Nanobody changes against a DUF1203 domain-containing protein

The starting design is a 121-residue nanobody set against a DUF1203 domain-containing protein from Hyphomicrobiales. All structures and binding effects here are computed estimates that experiments would have to confirm.

Target sequence: MPFRIRGIDPAAVAAAFALDDDGLAAIGAVRVIAEAGGGYPCRITLEEAEAGEDLILMNYEHQPASSPYGSRGPIYVRRRGLDRAGPLVLDHVPAQIRTRLLSVRAYDAADMIVEAEVVEGTELEALATAWLARPAIAYLHVHFARRGCFAARVERA

Starting nanobody: QVQLQESGGGLVQAGGSLRLSCAASGRTSGIVAMGWYRQAPGKERELVATILITGEIYYADSVRGRFTIARDNAKNTVYLQMNSLNPEDTAVYYCNAALLDVSRRRLEAYWGQGTQVTVSS

Residues are numbered sequentially along each chain, without an antibody numbering scheme. The binder's Val32 and Ala33 (CDR1), Leu52 and Thr54 (CDR2), and Leu100, Val102 and Leu107 (CDR3) cover an alanine-rich, largely helical patch spanning target Ala15 to Ile27. Framework Tyr37 and Trp111 rest on target Ala11. Around this patch, salt bridges join binder Glu44 to target Arg4 and Arg6, Arg45 to Asp9, Glu56 to Arg79, Arg64 to Asp83, and Arg106 to Glu61.

Each variant is built on and compared with the template, the best design so far.

1. Q: Is the A33G, I53T variant predicted to retain less affinity for the target than the template?

A: No, it is predicted to hold more, and becomes the template. In CDR1, Ala33 lies against target Ala15, which Gly33 only grazes. CDR2 position 53 skims target Ala18 either way. Binder Leu52 now reaches Ala15, and Tyr37 gains a hydrogen bond to target Asp9. Losing a methyl group may let the surfaces settle together, though neither change is tested alone.

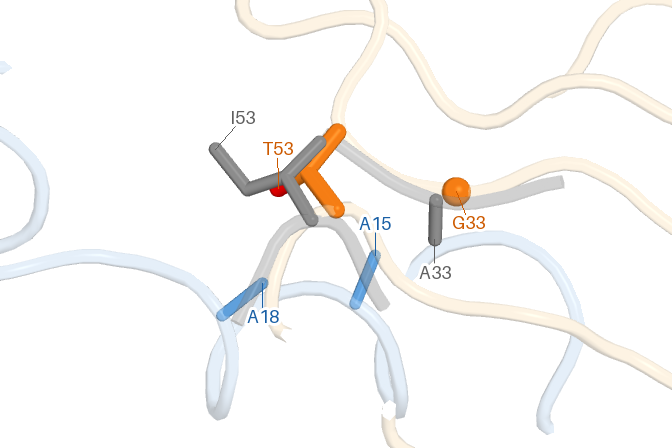
A33G and I53T beside target Ala15 and Ala18, with old side chains gray, new ones orange and target residues blue. Dashes in these pictures mark polar contacts in a single prediction; the text goes by what most predictions agree on, which may be fewer bonds.

2. Q: Is the G33Y, E56Q variant predicted to strengthen or weaken binding?

A: It is predicted to weaken it greatly, and no reliable pose emerges. Tyrosine may not fit where Gly33 sits beside target Ala15, while glutamine lacks the charge that pairs CDR2 Glu56 with target Arg79. Either could be responsible.

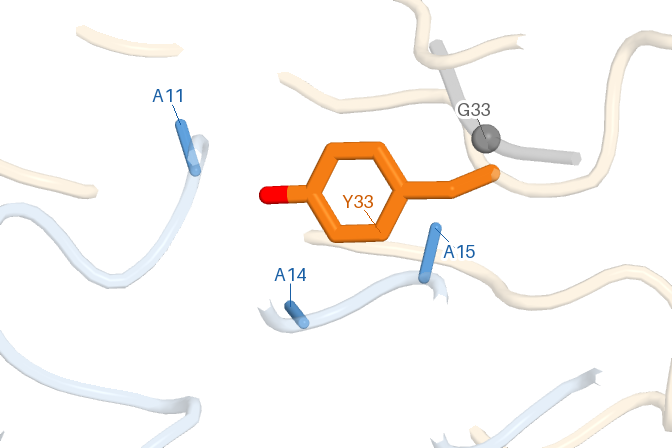
G33Y with target Ala11, Ala14 and Ala15.

3. Q: Should Y58F with R105A be avoided?

A: Not necessarily; predicted binding is about level, and the template stays. CDR2 Phe58 meets target Leu82 just as tyrosine does, so the hydroxyl seems dispensable. In CDR3, Ala105 only brushes target Ile27, where arginine packs, and binder Val102 leaves target Ala26. These contacts apparently contribute little.

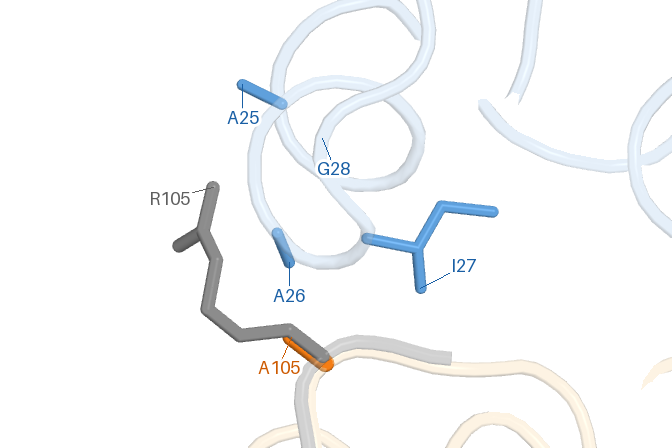
R105A with target Ala25, Ala26, Ile27 and Gly28.

4. Q: In which direction do E56D and Y58F shift predicted affinity?

A: Neither direction; it is likely unchanged, so the template stands. The shorter Asp56 still forms the salt bridge to target Arg79, and Phe58 keeps the ring against target Leu82. Both changes preserve the chemistry their partners meet, which probably explains the tie.

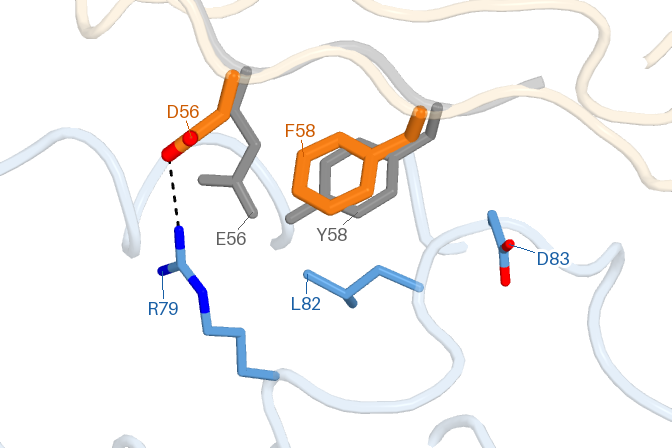
E56D and Y58F with target Arg79, Leu82 and Asp83.

5. Q: Does the L100I, L107G variant retain less predicted affinity than the template?

A: Yes, far less, and its placement is uncertain. In the template's CDR3, Leu100 contacts target Leu19, while Leu107 nestles among target Val13, Ala15, Ala16 and Ile27. Glycine would leave that nonpolar hollow empty, a plausible cause, although isoleucine's different branching may also matter.

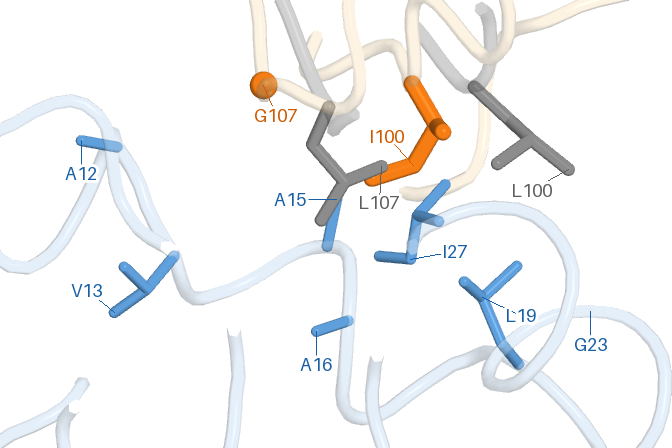
L100I and L107G with target Ala15, Ala16, Leu19, Ile27 and their neighbors.

6. Q: Is the Y58F, R105Y variant predicted to strengthen or weaken binding?

A: It is predicted to weaken it. Phe58 adds target Asp83 to its Leu82 contact. Tyr105 extends beyond target Ile27 to Ala26 and Gly28, hydrogen bonding to the Gly28 backbone. These added contacts do not explain the decline. Since Y58F appears in neutral variants, suspicion falls on Tyr105.

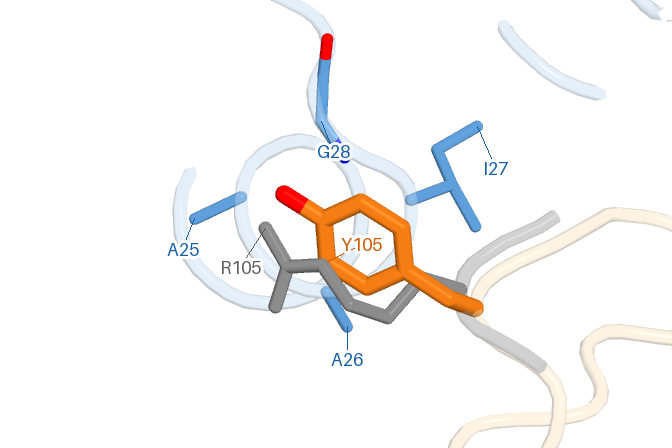
R105Y with target Ala25, Ala26, Ile27 and Gly28.

7. Q: Should V32Y with L100F be avoided?

A: Yes, predicted binding drops sharply. Tyr32 keeps valine's contacts with target Ala15 and Leu19 and adds Ala18, but Phe100 leaves Leu19 for target Ala26 and Ile27. Binder Leu52 loses Ala15 and Val102 loses Ala26. Despite new contacts from binder Tyr58 and Arg105, the rings together may crowd a surface that suits smaller groups.

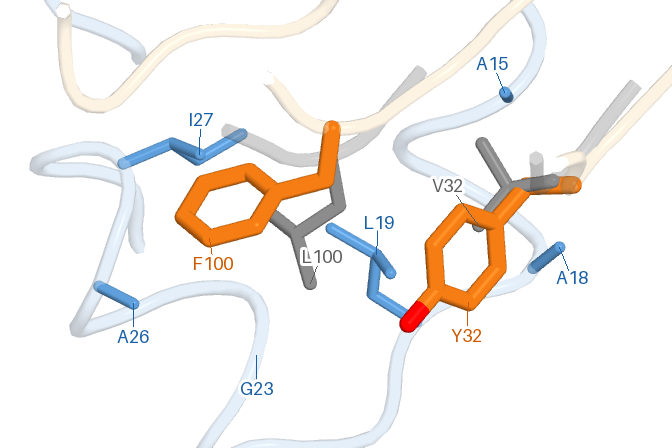
V32Y and L100F with target Ala15, Ala18, Leu19, Ala26 and Ile27.

8. Q: Which way do R105D and A109D move predicted affinity?

A: Steeply downward, with no dependable pose. In the template, Arg105 lies on target Ile27, and Ala109, also in CDR3, has no stable partner. Acidic side chains are costly to strip of water and may be unwelcome near this nonpolar patch, but their separate effects are unknown.

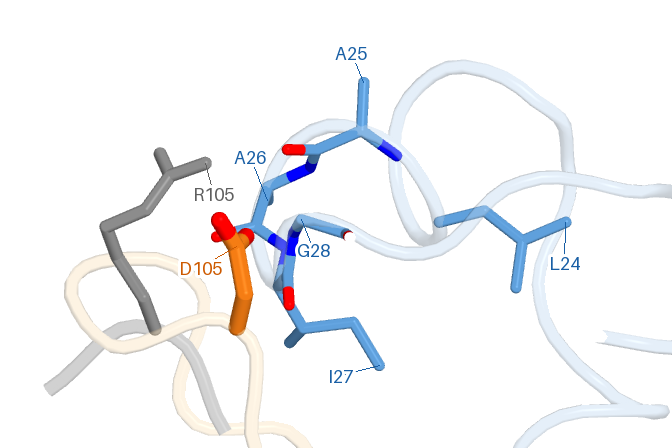
R105D laid onto the template's pose, with target Leu24 through Gly28.

9. Q: Is the Y58F, R106Y variant expected to retain less affinity than the template?

A: Yes, it is expected to retain less. Phe58 touches target Leu82 and Asp83. CDR3 Tyr106 gives up arginine's salt bridge to target Glu61 and only skims target Ile27 and Arg72. That bridge seems worth having, even though it puts a positive charge near Arg72.

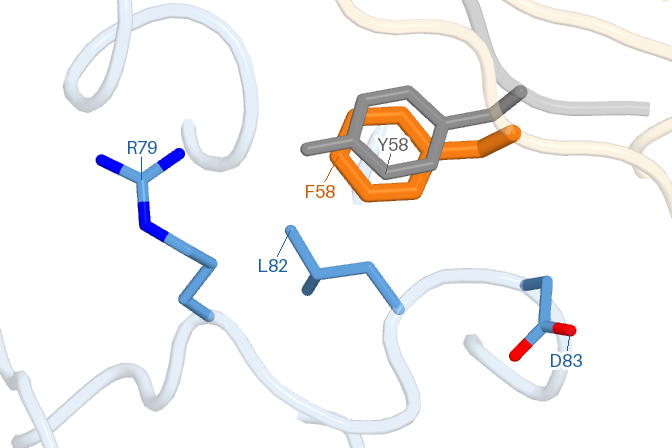
Y58F with target Arg79, Leu82 and Asp83.

10. Q: Is the R105Q, L107W variant predicted to strengthen or weaken binding?

A: It is predicted to weaken it severely, and the complex cannot be modelled with confidence. Glutamine replaces the arginine on target Ile27, and tryptophan replaces the leucine between target Ala16 and Ile27. Since position 105 tolerates alanine, the oversized Trp107 is the likelier cause.

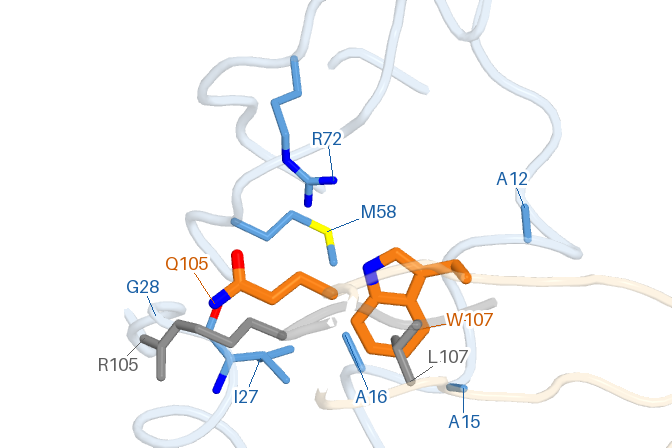
L107W and R105Q with target Ala16, Ile27, Met58, Arg72 and nearby residues.

11. Q: Should Y58F with E108F be avoided?

A: Not necessarily; the pair is predicted to be neutral and is not carried forward. Phe58 stays on target Leu82. CDR3 Glu108 has no lasting contact, and phenylalanine there merely brushes target Ala12. Binder Arg105 and Leu107 gain contacts while Val32 and Tyr37 lose some, and these shifts may cancel.

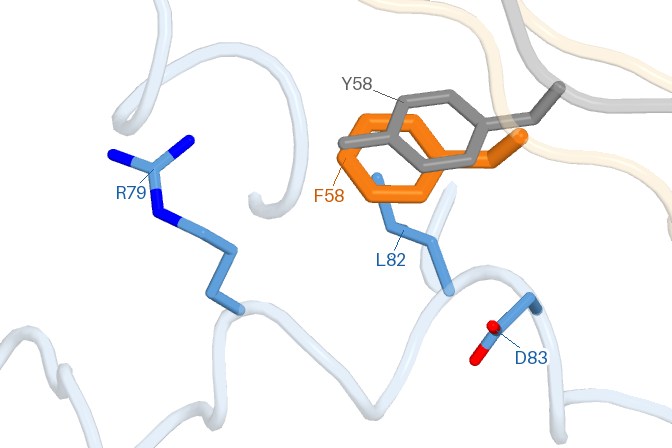
Y58F beside target Arg79, Leu82 and Asp83.

12. Q: In which direction do L52P and L107H shift predicted affinity?

A: Far downward, leaving the binding pose unresolved. Proline removes the leucine covering target Ala15 and Ala18 and could distort CDR2. Histidine brings a polar ring to Leu107's nonpolar seat by target Ala16 and Ile27. Both are plausible causes.

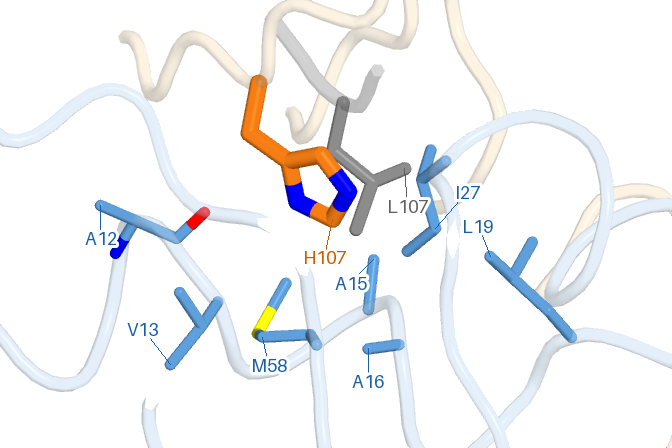
L107H with target Val13, Ala15, Ala16, Ile27 and surrounding residues.

13. Q: Does the L52D, R105I variant retain less predicted affinity than the template?

A: Yes, much less, and no convincing pose is found. Aspartate would put a charge where Leu52 meets the methyl groups of target Ala15 and Ala18. That looks more damaging than exchanging Arg105 for isoleucine beside target Ile27, though the changes are not separated.

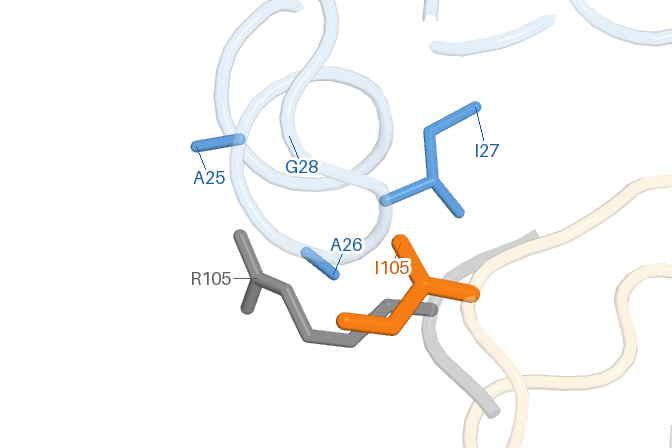
R105I with target Ala25, Ala26, Ile27 and Gly28.

14. Q: Is the Y59N, A109W variant predicted to strengthen or weaken binding?

A: It is predicted to weaken it. CDR2 position 59 hardly reaches target Asp83 as either tyrosine or asparagine. Trp109 contacts target Ala12, where alanine has no steady partner. The contacts leave the loss unexplained.

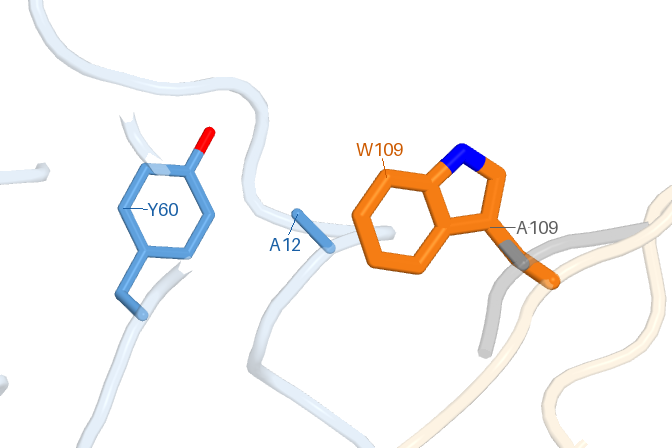
A109W with target Ala12 and Tyr60.

15. Q: Should R106E with L107Y be avoided?

A: Yes, predicted binding falls steeply and the pose becomes unreliable. Glu106 would face target Glu61 with a like charge in place of arginine's salt bridge. Tyr107 would bring a larger, partly polar group to leucine's place by target Ala16 and Ile27. Either could disrupt CDR3's fit.

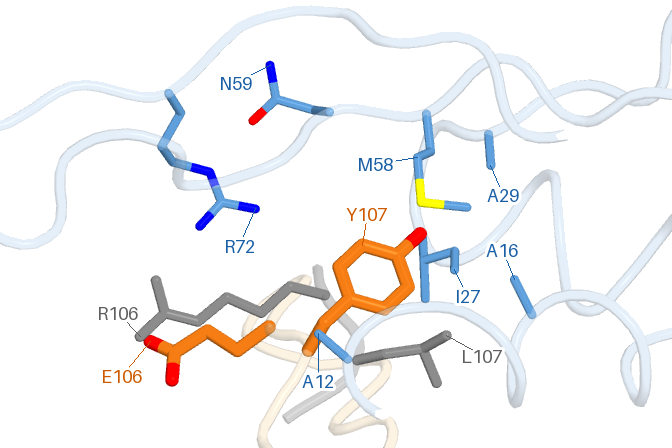
L107Y and R106E with target Ala16, Ile27, Met58, Arg72 and their neighbors.

16. Q: Which way do R105Y and E108I move predicted affinity?

A: Downward. Tyr105 rests on target Ile27 as arginine does, position 108 still lacks a stable partner, and binder Tyr58 gains target Asp83. The contacts offer no clear reason, but both variants carrying Tyr105 fall behind, which suggests that it fits poorly.

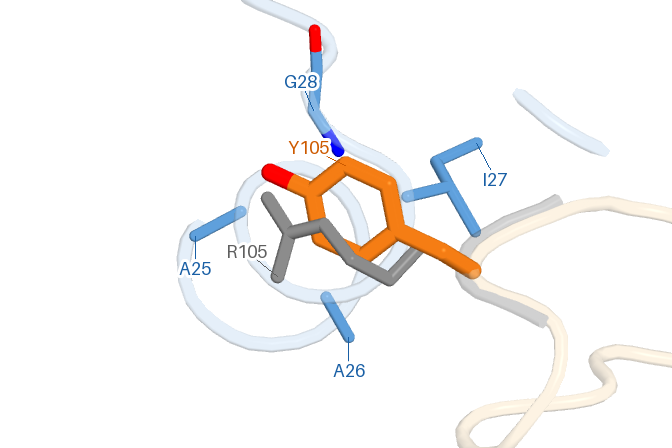
R105Y beside target Ala25, Ala26, Ile27 and Gly28.

17. Q: Is the V32K, T53I variant expected to retain less affinity than the template?

A: No, it is expected to hold far more, and becomes the template. Lys32 keeps valine's contact with target Leu19 but releases Ala15. The restored Ile53 still only grazes target Ala18. In CDR3, Asn96 gains a hydrogen bond to the target Ala11 backbone, Ala98 meets Ala12, and Ala109 meets Ala11. Lysine's slender, flexible chain may allow this closer seating, although Ile53 could share the credit.

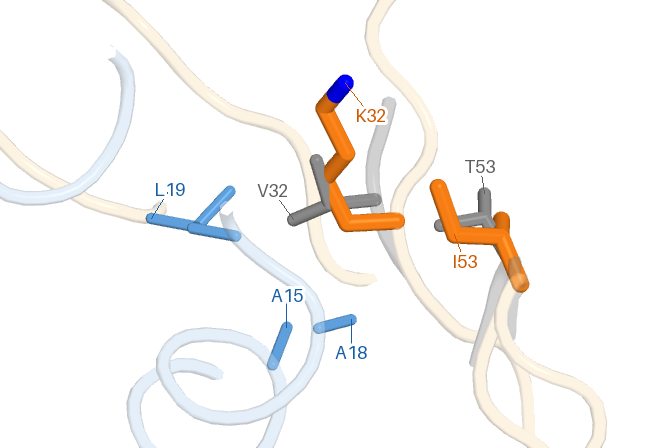
V32K and T53I with target Ala15, Ala18 and Leu19.

18. Q: Is the R106H, L107Y variant predicted to strengthen or weaken binding?

A: It is predicted to weaken it greatly. His106 loses the salt bridge and scarcely reaches target Glu61. Tyr107 keeps target Ile27 but trades Ala12, Ala15 and Ala16 for Met58. Binder Asn96 and Ala98 lose their hold on target Ala11 and Ala12. CDR3 seems to be unseated, which gains at binder Lys32, Leu52 and Tyr58 apparently cannot offset.

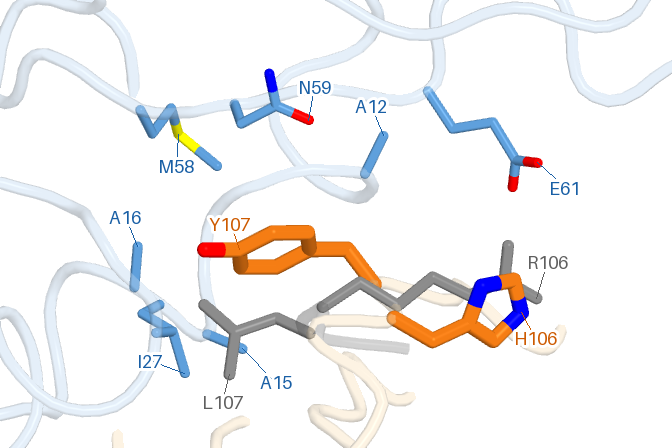
L107Y and R106H with target Ala12, Ala15, Ala16, Ile27, Met58 and Glu61.

The best design overall is variant 17, which differs from the start only by V32K and A33G. Its interface is modelled with confidence, and it is predicted to bind far better than the starting design.

Final nanobody: QVQLQESGGGLVQAGGSLRLSCAASGRTSGIKGMGWYRQAPGKERELVATILITGEIYYADSVRGRFTIARDNAKNTVYLQMNSLNPEDTAVYYCNAALLDVSRRRLEAYWGQGTQVTVSS

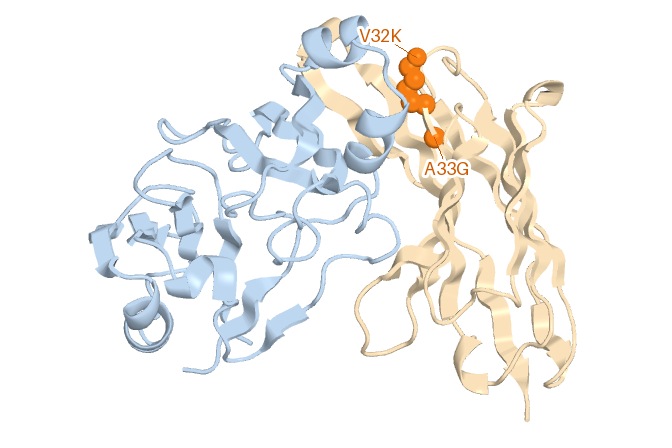
The whole final complex, with the target pale blue, the binder pale orange and side chains that differ from the start as orange spheres.

The predictions favor a binder that lies close against the target's small, nonpolar side chains. Binder Leu107 fills the space among target Ala12, Ala15, Ala16 and Ile27, Leu52 covers Ala15 and Ala18, and Leu100 meets Leu19. Every variant replacing one of these leucines fares far worse, though always with a second change. The preferred CDR1 has Lys32 and Gly33, and small Ala98 and Ala109 sit close to target Ala11 and Ala12, where Tyr37 and Asn96 supply backbone hydrogen bonds.

At the rim, the predictions favor complementary charges: binder Arg106 for target Glu61, and either glutamate or aspartate at binder position 56 for target Arg79. Either tyrosine or phenylalanine serves at position 58. The framework salt bridges persist but are untested.

The models argue against aromatic rings at binder positions 32, 33, 100, 105, 106, 107 and 109, against acidic groups at 52, 105, 106 and 109, and against emptying position 107, although each warning rests on paired changes. Extra contacts from a bigger side chain do not by themselves improve predicted binding to this target.